A binder for this site on CutA, a divalent-cation tolerance protein from Halobacteria, had to cover a few nonpolar side chains surrounded by carboxylates, which are costly to take out of water without a partner. The target's helices presented Leu66, Leu70 and Met74 among Glu18, Glu25, Glu26, Glu69 and Asp72. Its loops added Asp76, Asp77, Asp78 and the positively charged Arg103.

Target sequence: MSPIAVSIGVPDEDDARELSRTLVEERIAAGTRTTSGLSHYRWAGSVHERTYWTVTAFTTSDQLDLLYELVDGMHDDDLPGITYTEIDASEAYLDWIDDGTGRDGD

Starting binder sequence: SFYEEAVQMFRERQGELSEVDQDLFRKLERKVAKQERRVEAAEAEAEASGTEEARDEARRARDRLYRKMRGFEKILIVFLNQ

Structure prediction before any mutation:
Amino acid sequence: MSPIAVSIGVPDEDDARELSRTLVEERIAAGTRTTSGLSHYRWAGSVHERTYWTVTAFTTSDQLDLLYELVDGMHDDDLPGITYTEIDASEAYLDWIDDGTGRDGD
Amino acid sequence: SFYEEAVQMFRERQGELSEVDQDLFRKLERKVAKQERRVEAAEAEAEASGTEEARDEARRARDRLYRKMRGFEKILIVFLNQ
Repeated sequence: MSPIAVSIGVPDEDDARELSRTLVEERIAAGTRTTSGLSHYRWAGSVHERTYWTVTAFTTSDQLDLLYELVDGMHDDDLPGITYTEIDASEAYLDWIDDGTGRDGD
Repeated sequence: SFYEEAVQMFRERQGELSEVDQDLFRKLERKVAKQERRVEAAEAEAEASGTEEARDEARRARDRLYRKMRGFEKILIVFLNQ
């Protein structure tokens, strides 16, 4: 498994707050950060404008399947905007991600 | 259905889960119930209007319901096996 940052687009602030908390409580992520911003996207033949919340989750790649299922369970998006990238950081920060991720001694 | 079986499994084995985990599954179950009501409304609208837009929305609502139900089952199986 490798350290990753996952970006999750959520259209509602309360849903973003709920997801952000749940990811950490269930140890699917070691930590999360939530920001909001203006979004433009093409859908059904036109360009839409909307405020979106982004939950960024710092986790390990073995948690992706659970994260996808949790997002499906908690949110109503037809195509959830979930992307991820492998990351590097200080040894201490990577240790913190690893220690805070996974269940029952994963 | 597979979902009814998963909910029954949760009811029978929730004592194996922490309170935080139990709260999660109760929340996920409420989200499924909410989506069930949305499907009912969307299917009623599709029947009443007969439009392709309404039929497409009902189809999408049912697809979302299925994904929520599968997610409940998959997460539960993982958590119970840890």

The helical, 82-residue minibinder met this surface mainly with its second and third helices. All structures and effects described here came from prediction rather than measurement, and real binding may differ.

The first variant, with glutamate in place of Lys31 in the binder's second helix and valine in place of Lys74 in its third, was predicted to stabilize the complex. Lys31 had formed a salt bridge with the target's Glu18 and rested against Met74, whereas the glutamate lay near the like charge of target Asp76. Valine kept contact with target Glu69 but gave up the lysine's salt bridge to it. Elsewhere, binder Val20 came to rest on target Glu25, and binder Arg67 switched its salt bridge from Asp72 to Asp78. These contacts did not readily explain the gain, and neither substitution could be credited alone. Both were carried forward.

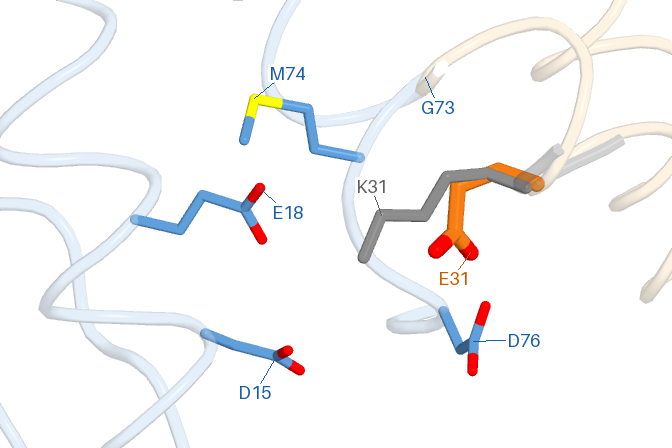
Glutamate in place of binder Lys31 near target Glu18, Met74 and Asp76, with the old side chain gray, the new one orange and target residues blue. Only one of the repeated predictions is pictured each time, with dashes for its possible hydrogen bonds; only those that persist from model to model count as bonds in the text.

Lysine in place of Arg64 and leucine in place of Lys68, both in the binder's third helix, were predicted to weaken binding greatly. No reliable pose emerged. Arg64 had hydrogen-bonded to the backbone of target Asp76 and paired with Asp78, while Lys68 had paired with Asp76 and bonded to the backbone of Asp72, Gly73 and His75. Leucine cannot donate such bonds, and lysine offers fewer than arginine, so either loss could have mattered.

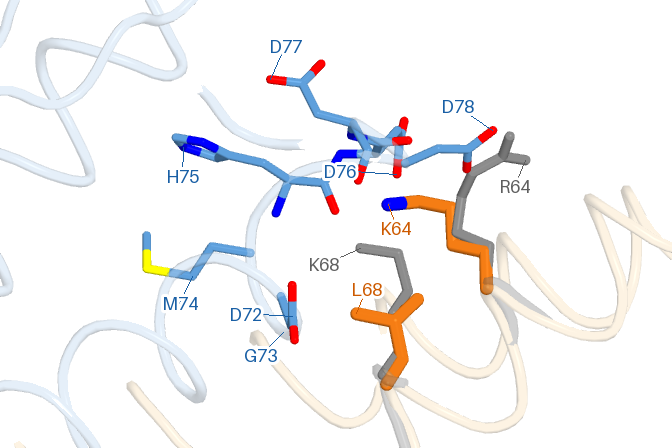
Lysine in place of binder Arg64 and leucine in place of Lys68, overlaid on the earlier pose beside target residues Asp72 to Asp78.

With asparagine in place of Asp21 in the second helix and valine in place of Ile75 in the third, predicted affinity fell steeply. The binder could not be placed with confidence. Its Asp21 had formed a salt bridge with target Arg103, despite lying near Glu26, and its Ile75 had nestled against target Leu66, Glu69 and Leu70. Removing a charge and shortening a nonpolar side chain may each have contributed.

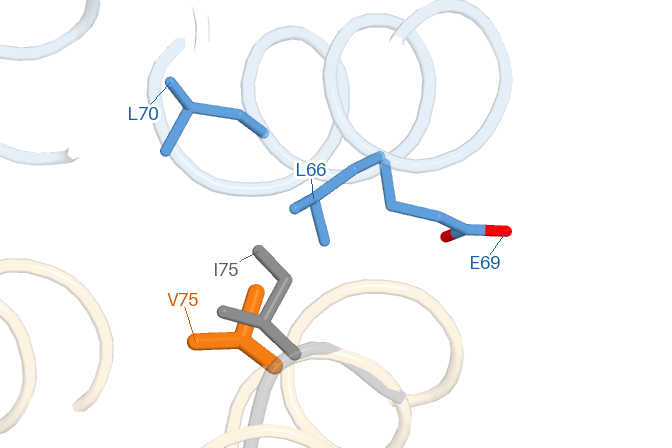
Valine in place of binder Ile75, overlaid on the earlier pose with target Leu66, Glu69 and Leu70.

Tryptophan in place of Lys27, in the binder's second helix, was predicted to be strongly deleterious. The lysine had lain against target Glu18 and formed a salt bridge with it. The variant's pose was uncertain, but a bulky, neutral indole was presumably a poor partner for that carboxylate.

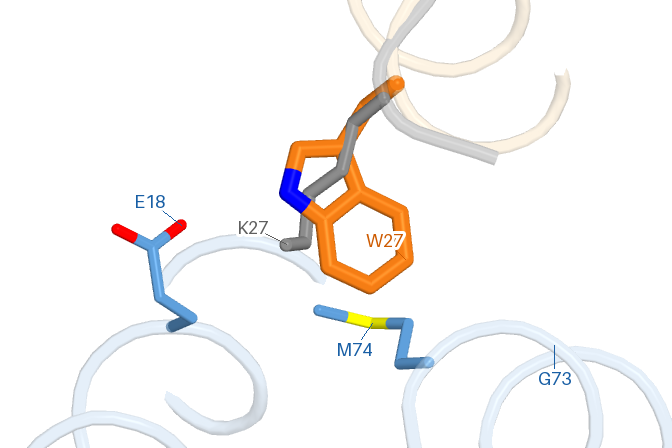
Tryptophan in place of binder Lys27, with target Glu18, Gly73 and Met74.

A variant with arginine in place of both Asp21 and Lys27 was far inferior by the score, and its docking was unresolved. Arginine preserved the positive charge facing target Glu18, though in a different shape. At binder position 21 it reversed the charge that had paired with target Arg103. Repulsion there was a plausible cause, but the two effects could not be separated.

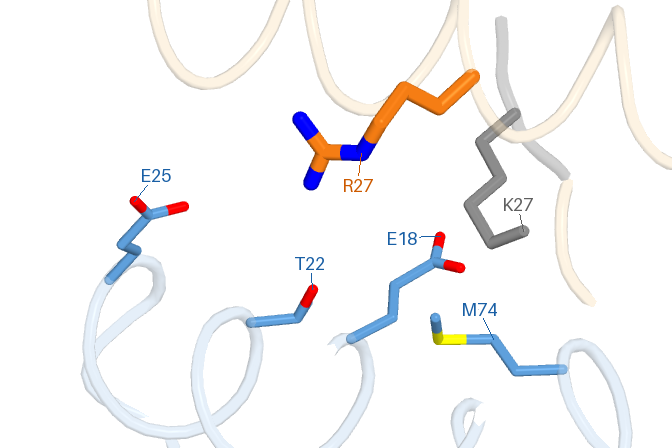
Arginine in place of binder Lys27, with target Glu18, Thr22, Glu25 and Met74.

Valine in place of the binder's Lys27 was predicted to destabilize the complex severely, and no dependable pose was found. Since both a small and a large neutral residue had now fared badly here, the lysine's charge and its reach toward target Glu18 seemed more important than bulk.

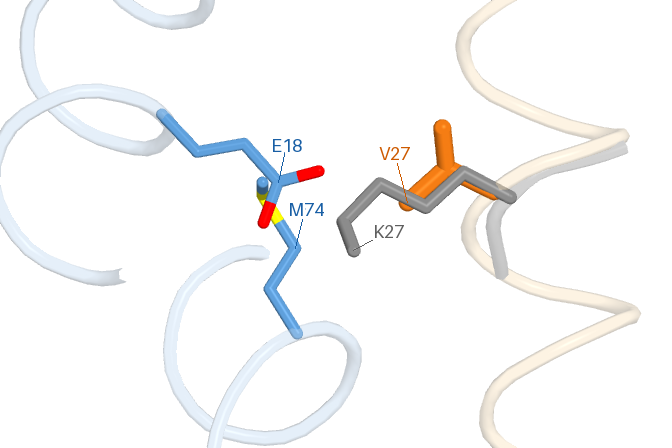
Valine in place of binder Lys27, with target Glu18 and Met74.

Predicted affinity fell sharply with phenylalanine in place of both Leu24, in the second helix, and Gly71, in the third. Binder Leu24 had fitted against target Glu26 and Leu70, while Gly71 had only grazed Glu69. Two aromatic rings may have crowded the helices apart, although the pose was too uncertain to show this.

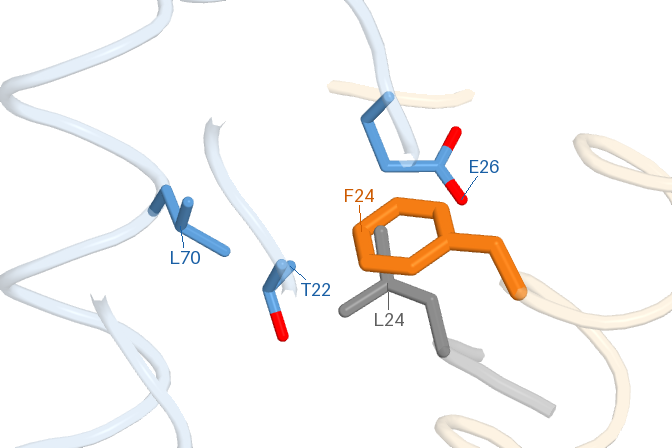
Phenylalanine in place of binder Leu24, with target Thr22, Glu26 and Leu70.

Asparagine in place of Gly71, together with aspartate in place of the binder's C-terminal Gln82, was predicted to weaken binding substantially. The asparagine hydrogen-bonded to target Glu69 and the Gly73 backbone and lay against Asp72, which binder Arg67 no longer touched. The aspartate replaced glutamine's hydrogen bond to target Arg103 with a salt bridge, but also approached Asp104. That repulsion, or the cost of burying an amide, may have outweighed the new bonds.

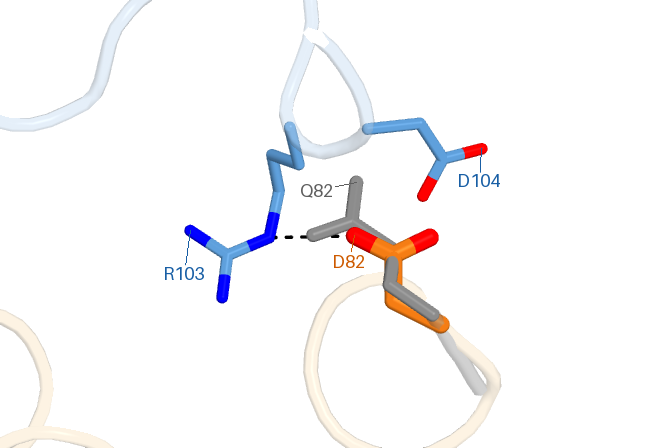
Aspartate in place of binder Gln82, with target Arg103 and Asp104.

Arginine in place of Ile75 and isoleucine in place of Gln82 were predicted to be highly deleterious. The binding mode became indeterminate. The first substitution put a charge where the binder had covered target Leu66 and Leu70, and the second removed a side chain able to hydrogen-bond to target Arg103. Either mismatch could have been responsible.

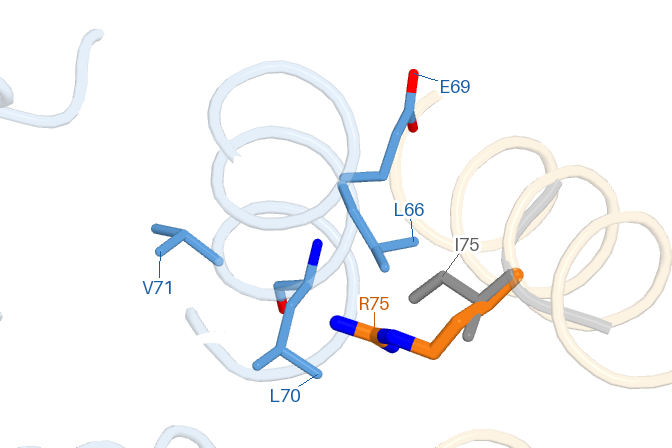
Arginine in place of binder Ile75, overlaid on the earlier pose with target Leu66, Glu69, Leu70 and Val71.

Alanine in place of both Leu24 and Gly71 gave a variant that was much inferior by the score and lacked a trustworthy pose. Shortening binder Leu24 would have withdrawn the carbon atoms that met target Glu26 and Leu70. The methyl group added near target Glu69 could not be judged separately from this pair.

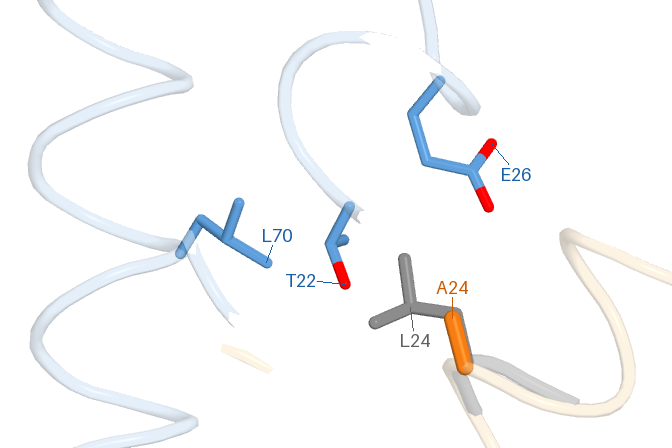
Alanine in place of binder Leu24, overlaid on the earlier pose with target Thr22, Glu26 and Leu70.

Asparagine in place of Phe79, near the end of the third helix, was predicted to destabilize the complex markedly. The phenyl ring had rested on target Glu26 and Arg103. Asparagine made a hydrogen bond to Arg103 instead, and binder Leu24 picked up contact with target Thr22. Apparently these did not compensate for the ring's broad surface, which can pack against even charged side chains.

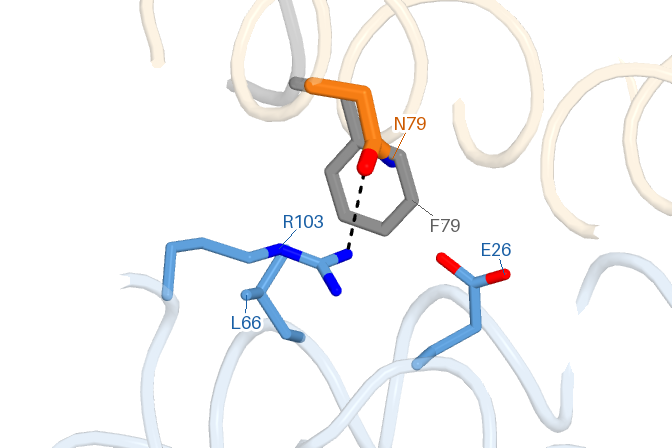
Asparagine in place of binder Phe79, with target Glu26, Leu66 and Arg103.

When tyrosine stood in place of the binder's Arg64, predicted affinity fell a long way. No pose was well supported. Tyrosine can donate a hydrogen bond but cannot reproduce the salt bridge to target Asp78, which suggested that this acidic loop was better met by arginine's charged guanidinium group.

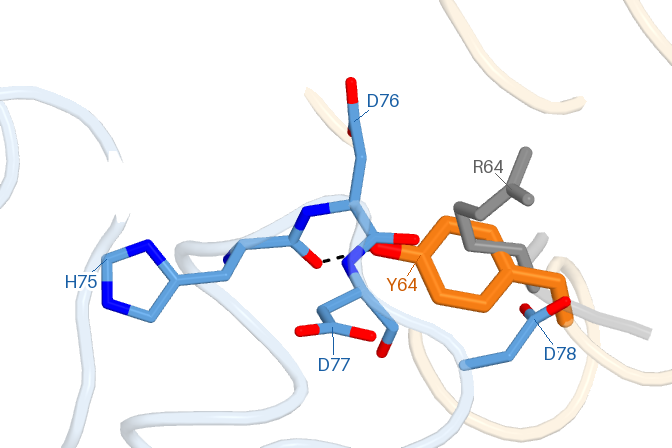
Tyrosine in place of binder Arg64, with target His75, Asp76, Asp77 and Asp78.

Glutamine in place of Glu31 and leucine in place of Ile75 were predicted to weaken binding. Glutamine removed the like charge near target Asp76 and made only glancing contacts, while leucine met target Leu66, Glu69 and Leu70 as isoleucine had. Binder Arg64 lost its bond to the Asp76 backbone, but Arg67 gained bonds to the backbone of target Asp77 and Asp78. The contacts offered no clear reason for the decline.

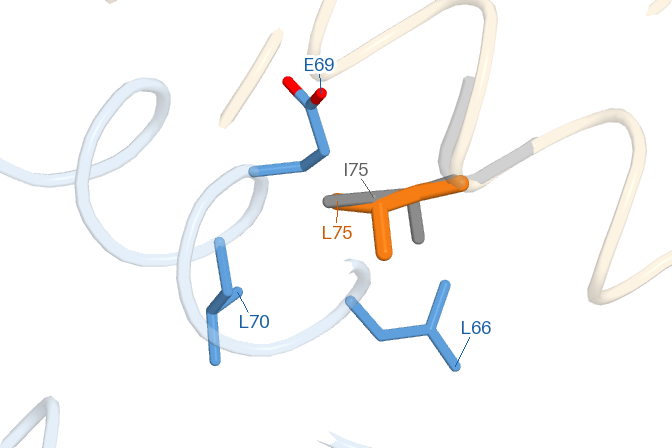
Leucine in place of binder Ile75, with target Leu66, Glu69 and Leu70.

A variant carrying arginine in place of Val20 and proline in place of Glu31, both in the second helix, was considerably inferior by the score. The arginine added a salt bridge to target Glu25, which valine had simply leaned on, and the proline just brushed Gly73. Binder Arg64 lost hold of target Asp76, and Lys68 lost its bond to the Gly73 backbone. Proline lacks the amide hydrogen that a helix needs and may have distorted the binding face.

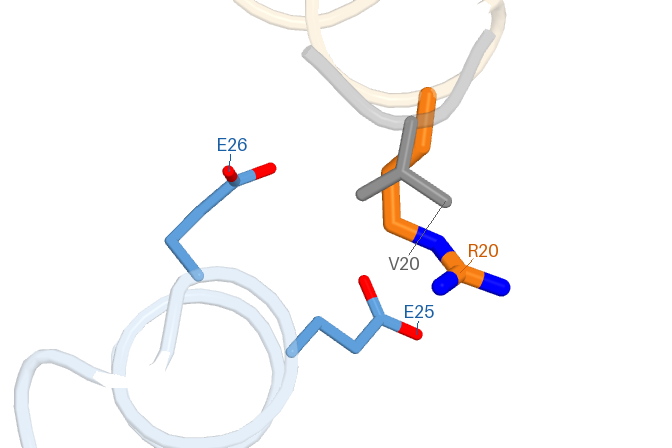
Arginine in place of binder Val20, with target Glu25 and Glu26.

Alanine in place of the binder's Gly71 was predicted to strengthen binding. Where glycine had scarcely reached target Glu69, the methyl group now packed against it. Alanine also favors helices more than glycine does, so it may have both filled a small gap and steadied the third helix. The result implicated the loss of Leu24 in the earlier double-alanine variant. Ala71 joined Glu31 and Val74 in the best design so far.

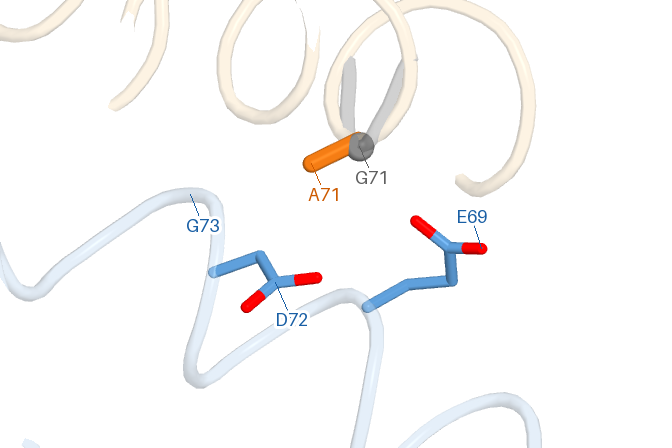
Alanine in place of binder Gly71, with target Glu69, Asp72 and Gly73.

Tryptophan in place of Leu28 and leucine in place of Glu31, both in the second helix, were predicted to be very deleterious. Binder Leu28 had lain over target Gly73. The indole reached Leu70 as well, and the new leucine met target Met74. However, binder Lys27 no longer packed against Glu18, and Arg64 and Lys68 lost bonds to the backbone of target Asp76 and Asp72, respectively. Despite some other new contacts, the added bulk may have displaced these polar anchors.

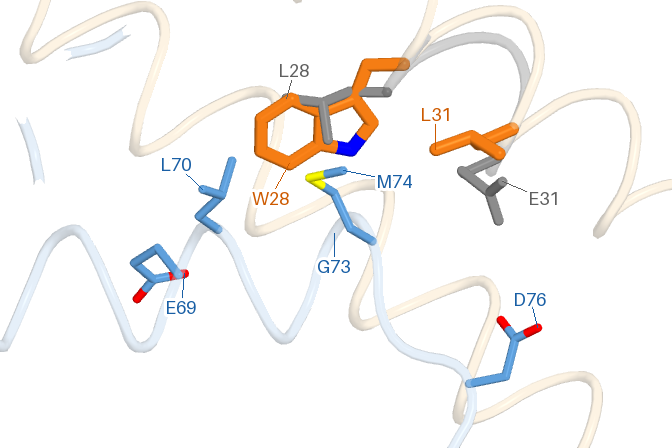
Tryptophan in place of binder Leu28 and leucine in place of Glu31, with target Glu69, Leu70, Gly73, Met74 and Asp76.

With methionine in place of Leu24 and glutamate in place of Leu28, predicted affinity fell far below that of the best design so far. The binder's position was poorly defined. Its two leucines had covered target Leu70 and Gly73. Methionine is nonpolar but more flexible, and glutamate brought a carboxylate toward an already acidic surface, so both could have loosened the fit.

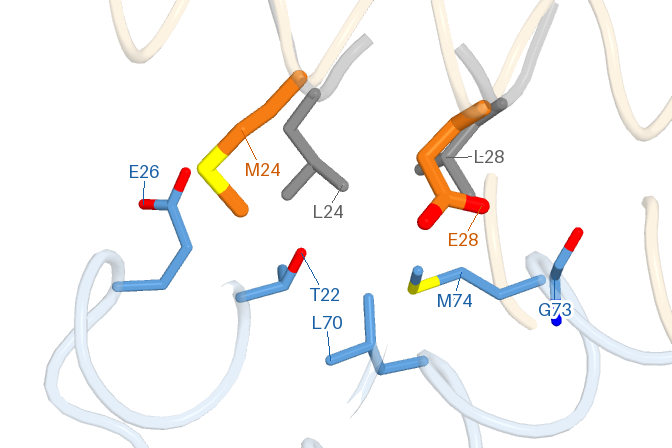
Methionine in place of binder Leu24 and glutamate in place of Leu28, overlaid on the earlier pose with target Thr22, Glu26, Leu70, Gly73 and Met74.

Lysine in place of Glu73, in the binder's third helix, was predicted to be essentially neutral. Neither side chain kept a steady contact with the target, which probably explained why reversing the charge mattered so little. The substitution was not retained.

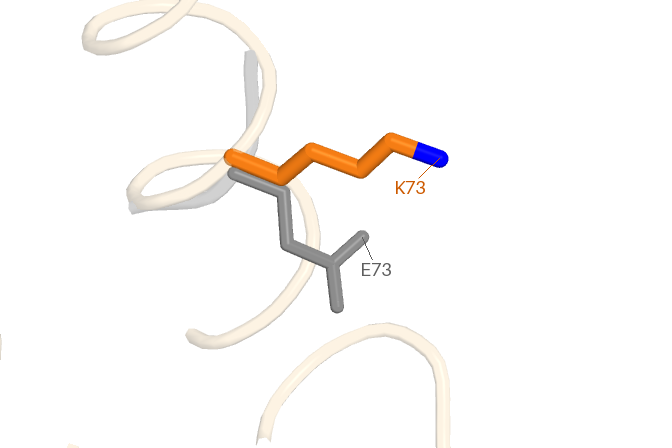
Lysine in place of binder Glu73, with no target residue near enough to be drawn.

The best design overall therefore carried Glu31, Ala71 and Val74. It was far superior to the starting design by the score, and its interface was predicted with confidence.

Final binder sequence: SFYEEAVQMFRERQGELSEVDQDLFRKLEREVAKQERRVEAAEAEAEASGTEEARDEARRARDRLYRKMRAFEVILIVFLNQ

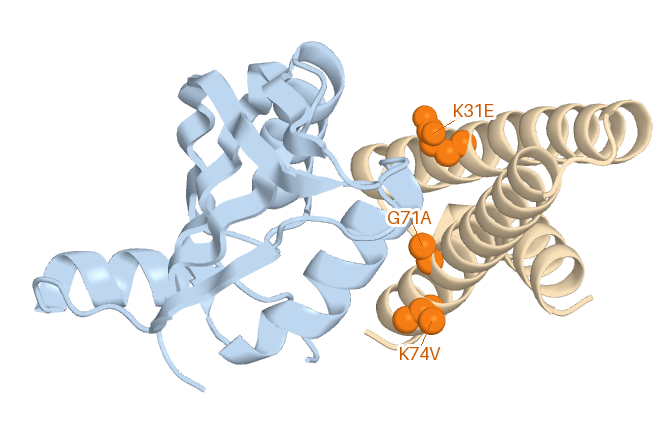
The final complex, with the target pale blue, the binder pale orange and the side chains that differ from the start as orange spheres.

For this target, the predictions favored a closely fitted nonpolar center: binder Leu24, Leu28 and Ile75 over target Leu66, Leu70 and Gly73, an aromatic ring at position 79 against Glu26 and Arg103, and a small alanine at position 71 against Glu69. Around it, they favored positive side chains with specific partners, namely Lys27 for target Glu18, and Arg64 and Lys68 for the loop bearing Asp76 and Asp78. Binder Arg38, Arg67 and Arg70 supplied further salt bridges but were never varied. Binder Asp21 and Gln82 served as polar partners for target Arg103.

The evidence was most direct at binder positions 27, 64, 71 and 79, where single substitutions were tried. Glu31 and Val74 were favored only as a pair. The predictions argued against neutral replacements for Lys27 or Arg64 and against trading Phe79 for a small polar residue. Less directly, they disfavored resizing or charging the nonpolar center and placing proline within a binding helix. An added salt bridge or hydrogen bond was not in itself enough to raise predicted affinity.